The binder covered a surface of the guanine nucleotide exchange factor MSS4 homolog from Gamasina that consisted mostly of loops, with a short helix and a little strand. The sequence used may be just one domain of that protein. All structures and binding effects described here came from computation, not from measurement.

Target: MSTEIVRDGKNKFQIQCPHCSSRILCEQTGAYLKQEMQVPKPDCVEETFETLEEFWKVESLMTFENIGMTKPSPSGVRYLTCCDCERGPLGIFDSPNDTAFVAIARVKNEPDSK

Starting antibody Fv: VH: EVQLQQSGPELVKPGASVKISCKTSGYTYTNPHMYWVKQSLGKSLEWIGGNYGEYIEPTYKQFFKGKATLTVDKSSSTAYMELRSLTSEDSAVYYCARRGGPNRKFMDFWGQGTSVTVSS VL: DIVMTQSQKFMSTSVGDRVSVTCKSSQNVRHKLAWYQQKPGQSPKALIYSISNRASGVPDHFTGSGSGTDFTLTISNVQSADLAEYFCQQYSPFQSTFGGGTKLEIK

A model of the two together, with the target as the first chain:
Amino acid sequence: MSTEIVRDGKNKFQIQCPHCSSRILCEQTGAYLKQEMQVPKPDCVEETFETLEEFWKVESLMTFENIGMTKPSPSGVRYLTCCDCERGPLGIFDSPNDTAFVAIARVKNEPDSK
Amino acid sequence: EVQLQQSGPELVKPGASVKISCKTSGYTYTNPHMYWVKQSLGKSLEWIGGNYGEYIEPTYKQFFKGKATLTVDKSSSTAYMELRSLTSEDSAVYYCARRGGPNRKFMDFWGQGTSVTVSS
Amino acid sequence: DIVMTQSQKFMSTSVGDRVSVTCKSSQNVRHKLAWYQQKPGQSPKALIYSISNRASGVPDHFTGSGSGTDFTLTISNVQSADLAEYFCQQYSPFQSTFGGGTKLEIK
């Protein structure tokens, strides 16, 4: 999976929103990162988390084609969303370091199958 | 046809606040991306910030944090900018402008502008 | 913040000429570069986005070019209706900045 979507340590293909296909990142702009992180579950009434382990790390918000950042949740965490359709969470934001982590499980990482 | 109609001119005293409206028509306001721009007389355009919807935090140029507050009312298809603690340096024409479309974050349609004059 | 610099404040030209308005960014803005036209007494109007794509209804004598940090708006076969000020803009989801503007005078 990761080797098919990673080239030179970065996303091989553009990254798209799974809900509206809007482009999140151009090719070769996110750094592949394997690290366990707690990410909010989608479609839950109350804030709950799951552990995800593969991310596109983005150290400059200028890099994104489309991304939104939520207001802090009740737990104080900020999440990434698609700015075009407002759906997510697509990942998490580390405010102290101005670093975004796009969860690979939450986005389209390759073109639709042939 | 897309149209952005802004509220009329404002003449206000220093220290006051003003709330500029930007009513949109000719497109669905379900995704209310609205940018705000300041233009002082004879000067360049200055981006103030953008509002991206109910759940996404508005963004502001650092200078305008605390000065401007951006809101939207989806039921009336109207975006608002409130400017507070006004000084003569806030005298300008203010524009609202919408994004050009998905993955096109430039400003494709602009309002007619709202003149704000802050006088002693 | 990303600074956008238009080194020429004024340019003077004649109908039929070719003129180039330049813009430089303080850091790489990738493709996120637009150009606007503002005629006297009017709101700005979009001309170019993503460096080289014309906005809807924009005549083809406006062309955009450049990459990274150096950008150019070219107006070929200048017409009297092109009397305006031209602004470049970098646009990201979280920050946008404009150049200082270039006023084009038509002799």

Binder residues are marked HC (heavy chain) or LC (light chain) and numbered sequentially along each chain; unmarked residues belong to the target. At the start, the HC loops lay against S22, R23, the stretch from G68 to K71, R78 and the loop bearing C83, D84 and E86. The LC mainly covered the helix at L61 and M62 and the loop after it. Each design was made from, and compared with, the best so far, called the incumbent.

## Design 1: HC 102

Replacing P with G at HC position 102, in CDR-H3, left predicted binding essentially unchanged. The proline had only grazed D84, whereas glycine made a backbone hydrogen bond to it. Glycine has the backbone NH that proline lacks, but its flexibility may have offset the new bond. The starting design remained the incumbent.

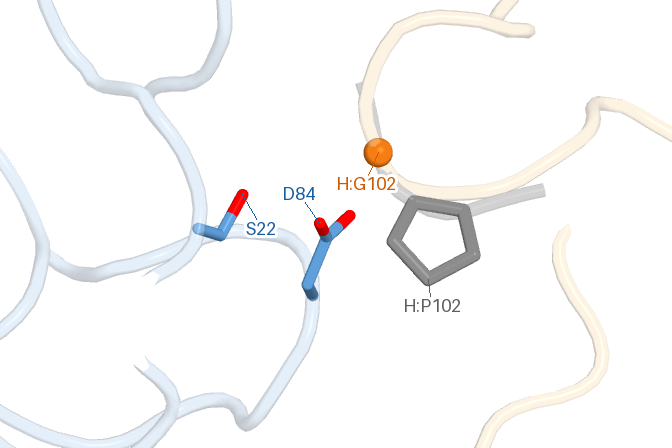
P to G at HC 102 near S22 and D84, with the old side chain in gray, the new residue in orange and target residues in blue. The close-ups each come from a single predicted structure, whose polar contacts are dashed; the text follows the consensus of the predictions, so the two can differ.

## Design 2: HC 105 and LC 32

K to M at HC position 105, together with K to M at LC position 32, ranked higher. In CDR-H3, HC K105 had formed a salt bridge with D84; the methionine only brushed E65 and N66. In CDR-L1, LC K32 had formed a salt bridge with E65 and hydrogen bonds to the backbone of M62 and F64; methionine kept just the packing against E65.

Nearby, HC N31 switched its hydrogen bond from the D84 backbone to E86, HC R99 bonded to the C83 backbone as HC H33 let go of C83, and LC H31 gained a hydrogen bond to R23. Burying a lysine means stripping away its water, a cost these salt bridges may not have repaid. Neither replacement was tested alone, so both shared the credit and were carried forward in the new incumbent.

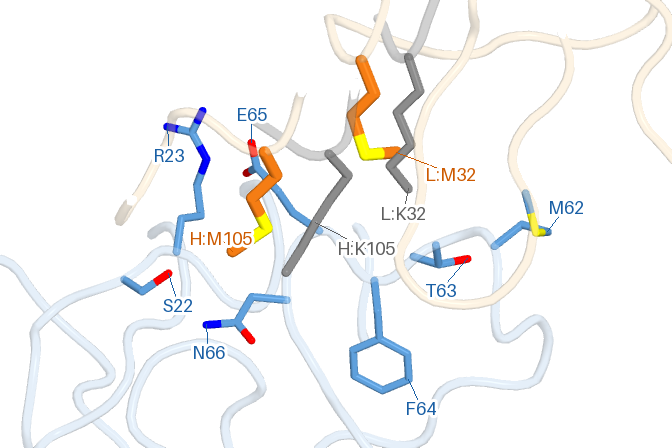
K to M at LC 32 and at HC 105, shown with S22, R23 and M62 through N66.

## Design 3: HC 54

With E to P at HC position 54, in CDR-H2, the design ranked level with the incumbent. The glutamate had hardly touched E86, and proline was similarly marginal to K71 and E86. HC N31 lost its hydrogen bond to E86 at no evident cost. The replacement was not kept.

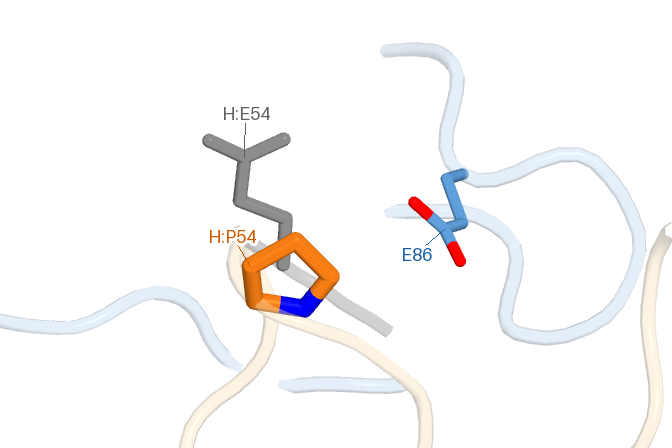
E to P at HC 54, next to E86.

## Design 4: LC 92

The predicted effect of S to W at LC position 92, in CDR-L3, was negative. Both side chains packed against M62, so the large indole found no new partner, while LC F94 lost its packing on M69. The extra bulk probably shifted the loop and unseated that neighbor. Serine stayed.

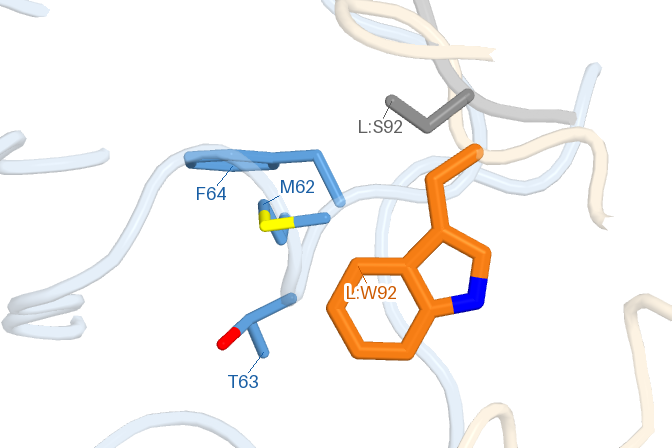
S to W at LC 92, shown with M62, T63 and F64.

## Design 5: HC 56

I to T at HC position 56, in CDR-H2, made no appreciable difference to predicted binding. Isoleucine had packed against G68, T81 and C83. Threonine held on to G68, hydrogen-bonded to T81 and reached E86 through its backbone. HC Y55 also engaged E86, and LC I2 packed on M62. The polar gains seemed to balance the lost packing, and the incumbent stood.

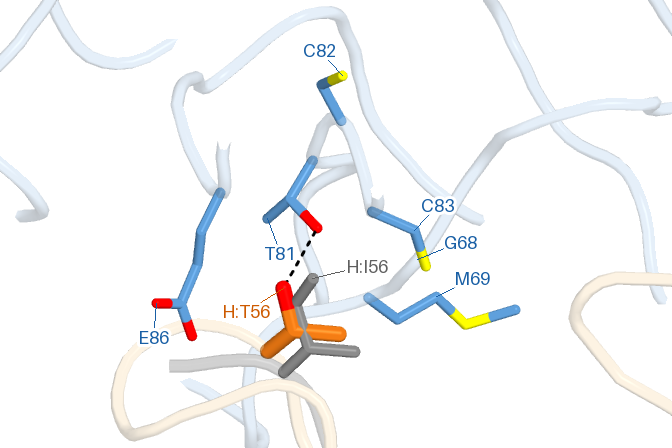
I to T at HC 56, among G68, M69, T81, C82, C83 and E86.

## Design 6: HC 102

A design with P to S at HC position 102 scored about the same as the incumbent. Where proline had skimmed S22 and D84, serine made a backbone hydrogen bond to D84, and HC H33 regained its bond to the C83 backbone. As with glycine, freeing the backbone NH apparently was not enough. Proline was retained.

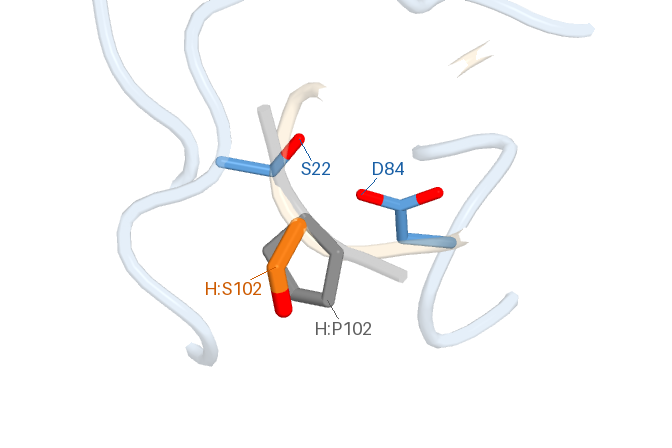
P to S at HC 102, beside S22 and D84.

## Design 7: LC 31

Predicted binding was unchanged by H to R at LC position 31, in CDR-L1. Histidine had hydrogen-bonded to R23 and E65 and packed on E65. Arginine lost these contacts and brought its positive charge close to R23, and HC N31 lost its bond to E86. New contacts from HC H33 to the C83 backbone and from LC M32 to F64 may have compensated. The replacement was dropped.

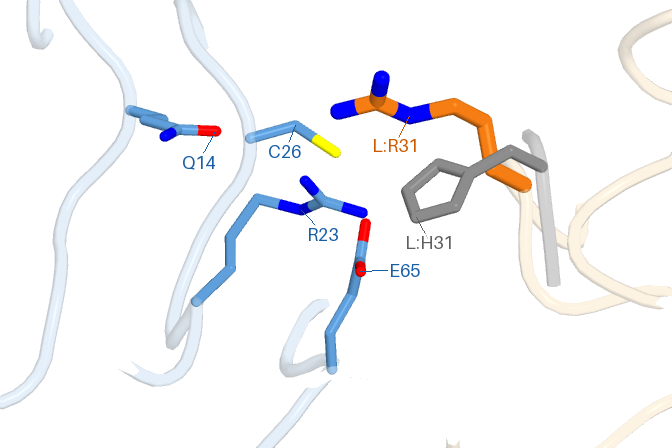
H to R at LC 31, shown with Q14, R23, C26 and E65.

## Design 8: HC 55 and LC 30

Y to E at HC position 55, combined with R to D at LC position 30, was predicted to weaken binding. In CDR-H2, tyrosine and glutamate alike made only glancing contact around M69, T70 and K71. In CDR-L1, LC R30 had hydrogen-bonded to the backbone of M62 and T63, whereas aspartate held no stable contact. Its short acidic side chain cannot donate to backbone carbonyls as arginine does. That loss was a plausible cause, as was adding negative charge near an acidic surface, but the replacements were not tested separately. Neither was kept.

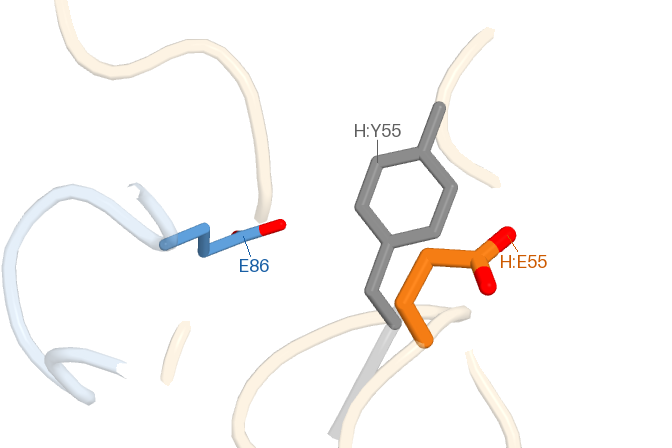
Y to E at HC 55, near E86.

## Design 9: HC 57

E to D at HC position 57, in CDR-H2, had a neutral predicted effect. Aspartate reproduced the glutamate's backbone hydrogen bond with M69, its packing on K71 and its salt bridge with R78. Either acid evidently reached this basic patch, and the incumbent kept glutamate.

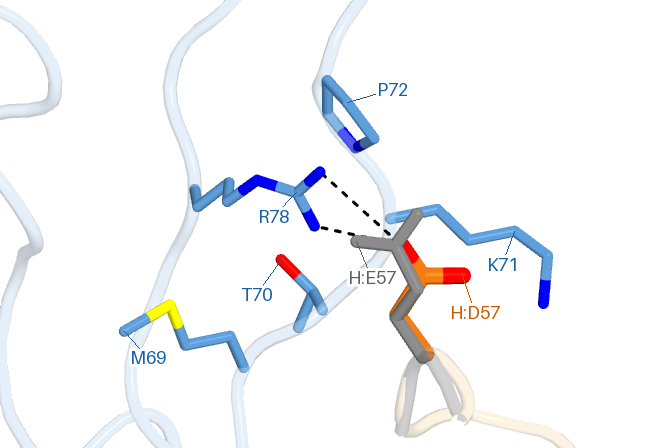
E to D at HC 57, shown with M69, T70, K71, P72 and R78.

## Design 10: HC 31

After N to T at HC position 31, in CDR-H1, the design ranked neither higher nor lower. Asparagine had hydrogen-bonded to E86, which threonine scarcely reached. This suggested that the bond was worth little, perhaps because water could take its place. The incumbent was unchanged.

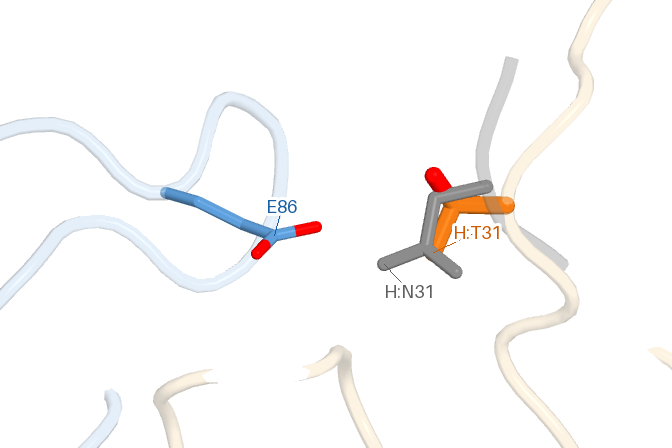
N to T at HC 31, next to E86.

## Design 11: HC 102

P to K at HC position 102 was predicted to strengthen binding. In place of proline's faint contact with S22 and D84, lysine packed against C20, S22 and D84 and hydrogen-bonded to the C20 backbone. Glycine and serine had changed little here, so the gain probably came from a long side chain that could lie along both target loops and donate a hydrogen bond, rather than from removing proline. This design became the incumbent.

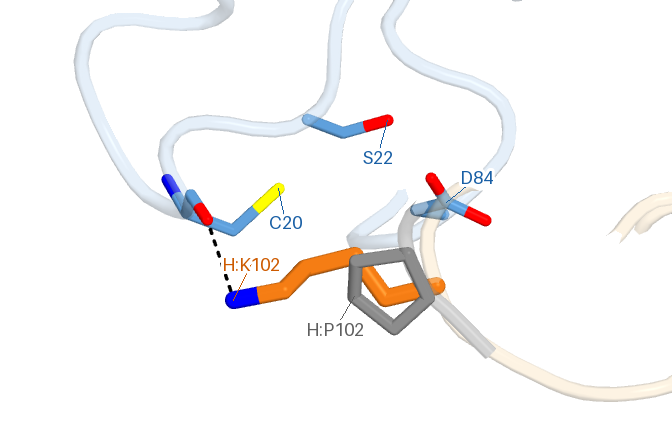
P to K at HC 102, shown with C20, S22 and D84.

## Design 12: LC 95

Q to G at LC position 95, in CDR-L3, scored on a par with the incumbent. Glutamine had packed against M62, glycine hardly met it, and LC P93 lost its packing on N66. These contacts appeared dispensable, but with no gain the replacement was not adopted.

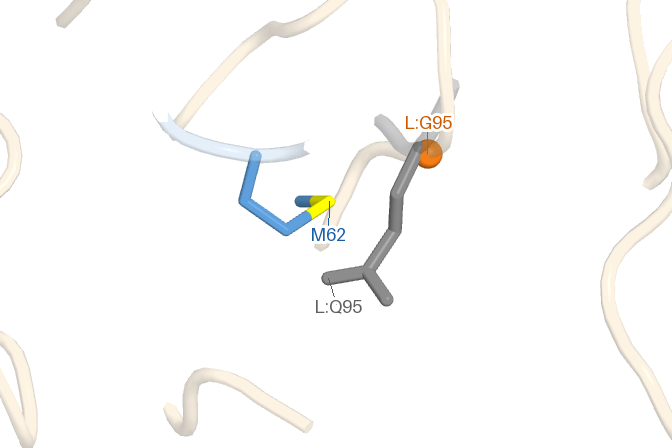
Q to G at LC 95, beside M62.

## Design 13: LC 94

F to K at LC position 94, in CDR-L3, ranked far lower. The phenylalanine ring had sat against L61, F64, I67 and M69, a cluster of hydrophobic side chains. The lysine design could not be placed on the target with confidence, so its contacts were unknown. A charged, flexible side chain was presumably a poor match for that nonpolar patch, and phenylalanine stayed.

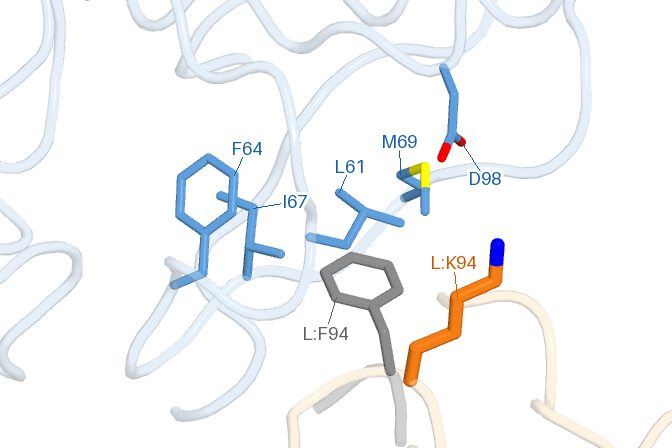
F to K at LC 94, shown with L61, F64, I67, M69 and D98.

## Design 14: LC 94

Predicted binding was greatly reduced by F to D at LC position 94. Aspartate packed only against L61, giving up F64, I67 and M69. CDR-H3 loosened too: HC R99 lost its packing on D84, HC K102 its packing on S22, and HC N103 its backbone bond to D84. A new salt bridge from LC R30 to E65 did not make up for this. With both charges faring so poorly, the ring looked like an anchor for the whole interface, and it was retained.

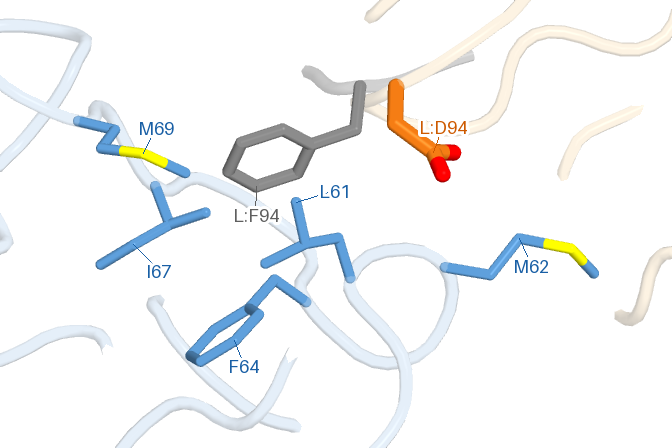
F to D at LC 94, among L61, M62, F64, I67 and M69.

## Design 15: HC 56

The design carrying I to S at HC position 56 scored below the incumbent. Serine hydrogen-bonded to T81 but lost all of isoleucine's packing on G68, T81 and C83, although HC Y55 gained packing on E86. Threonine, tolerated in an earlier incumbent, had made the T81 bond while still touching G68, which suggested that the site needed some branched, nonpolar bulk. Isoleucine was kept.

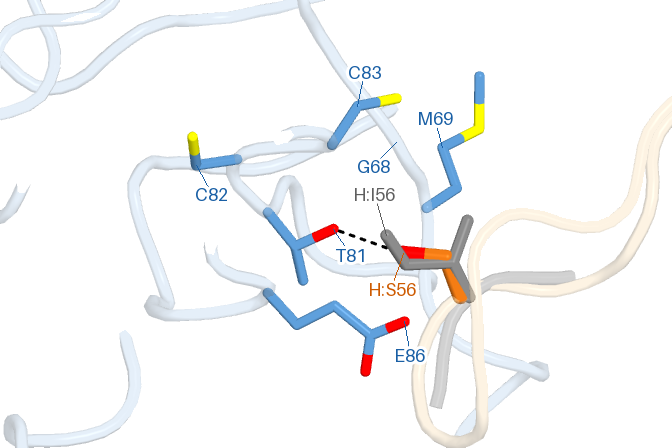
I to S at HC 56, shown with G68, M69, T81, C82, C83 and E86.

## Design 16: HC 54

E to P at HC position 54, now alongside HC K102, again left predicted binding about where it was. Glutamate had grazed K71 and E86, and proline grazed only E86. The position seemed too peripheral for this replacement to matter, and it was set aside.

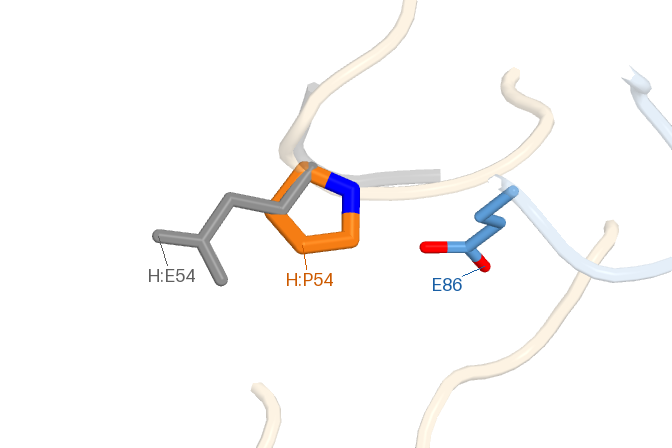
E to P at HC 54, with E86 alongside.

## Design 17: HC 99

For R to K at HC position 99, in CDR-H3, the predicted effect was positive. Arginine had packed against D84 and formed a salt bridge with it. Lysine kept the bridge without the packing, and HC H33 gained packing on E86. The slimmer cation may have let neighboring residues settle closer, though the contacts did not clearly explain the gain. The replacement was carried forward.

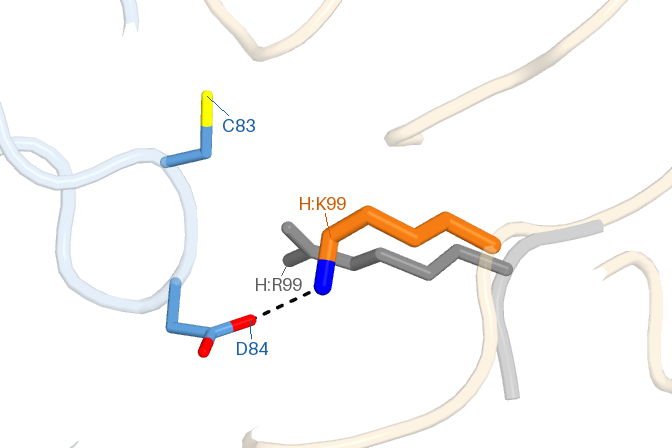
R to K at HC 99, beside C83 and D84.

## The resulting binder

Design 17 was the best overall, ranking far higher than the start with a confidently predicted interface. It carried R to K at HC 99, P to K at HC 102, and K to M at both HC 105 and LC 32.

Final Fv: VH: EVQLQQSGPELVKPGASVKISCKTSGYTYTNPHMYWVKQSLGKSLEWIGGNYGEYIEPTYKQFFKGKATLTVDKSSSTAYMELRSLTSEDSAVYYCARKGGKNRMFMDFWGQGTSVTVSS VL: DIVMTQSQKFMSTSVGDRVSVTCKSSQNVRHMLAWYQQKPGQSPKALIYSISNRASGVPDHFTGSGSGTDFTLTISNVQSADLAEYFCQQYSPFQSTFGGGTKLEIK

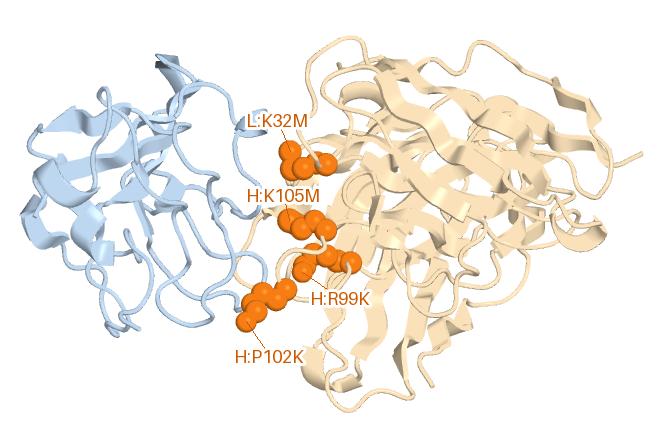
The whole final complex, with the target in pale blue, the binder in pale orange and side chains that differ from the start as orange spheres.

## What the predictions favored

Above all, the predictions favored keeping phenylalanine at LC 94, against the hydrophobic patch of L61, I67 and M69. In CDR-H3, they favored lysine at HC 99 to pair with D84 and a long hydrogen-bond donor, also lysine, at HC 102 to reach C20. Methionines at HC 105 and LC 32 were preferred as a pair over lysines. HC 56 suited a branched side chain, isoleucine or threonine, and HC 57 accepted either acid opposite R78. HC N103 held S22 and R23 in the final design but was never varied.

The replacements to avoid were a charge at LC 94, tryptophan at LC 92, serine at HC 56, and the combination of acids at HC 55 and LC 30. Those tried at HC 31, HC 54, LC 31 and LC 95 made little predicted difference.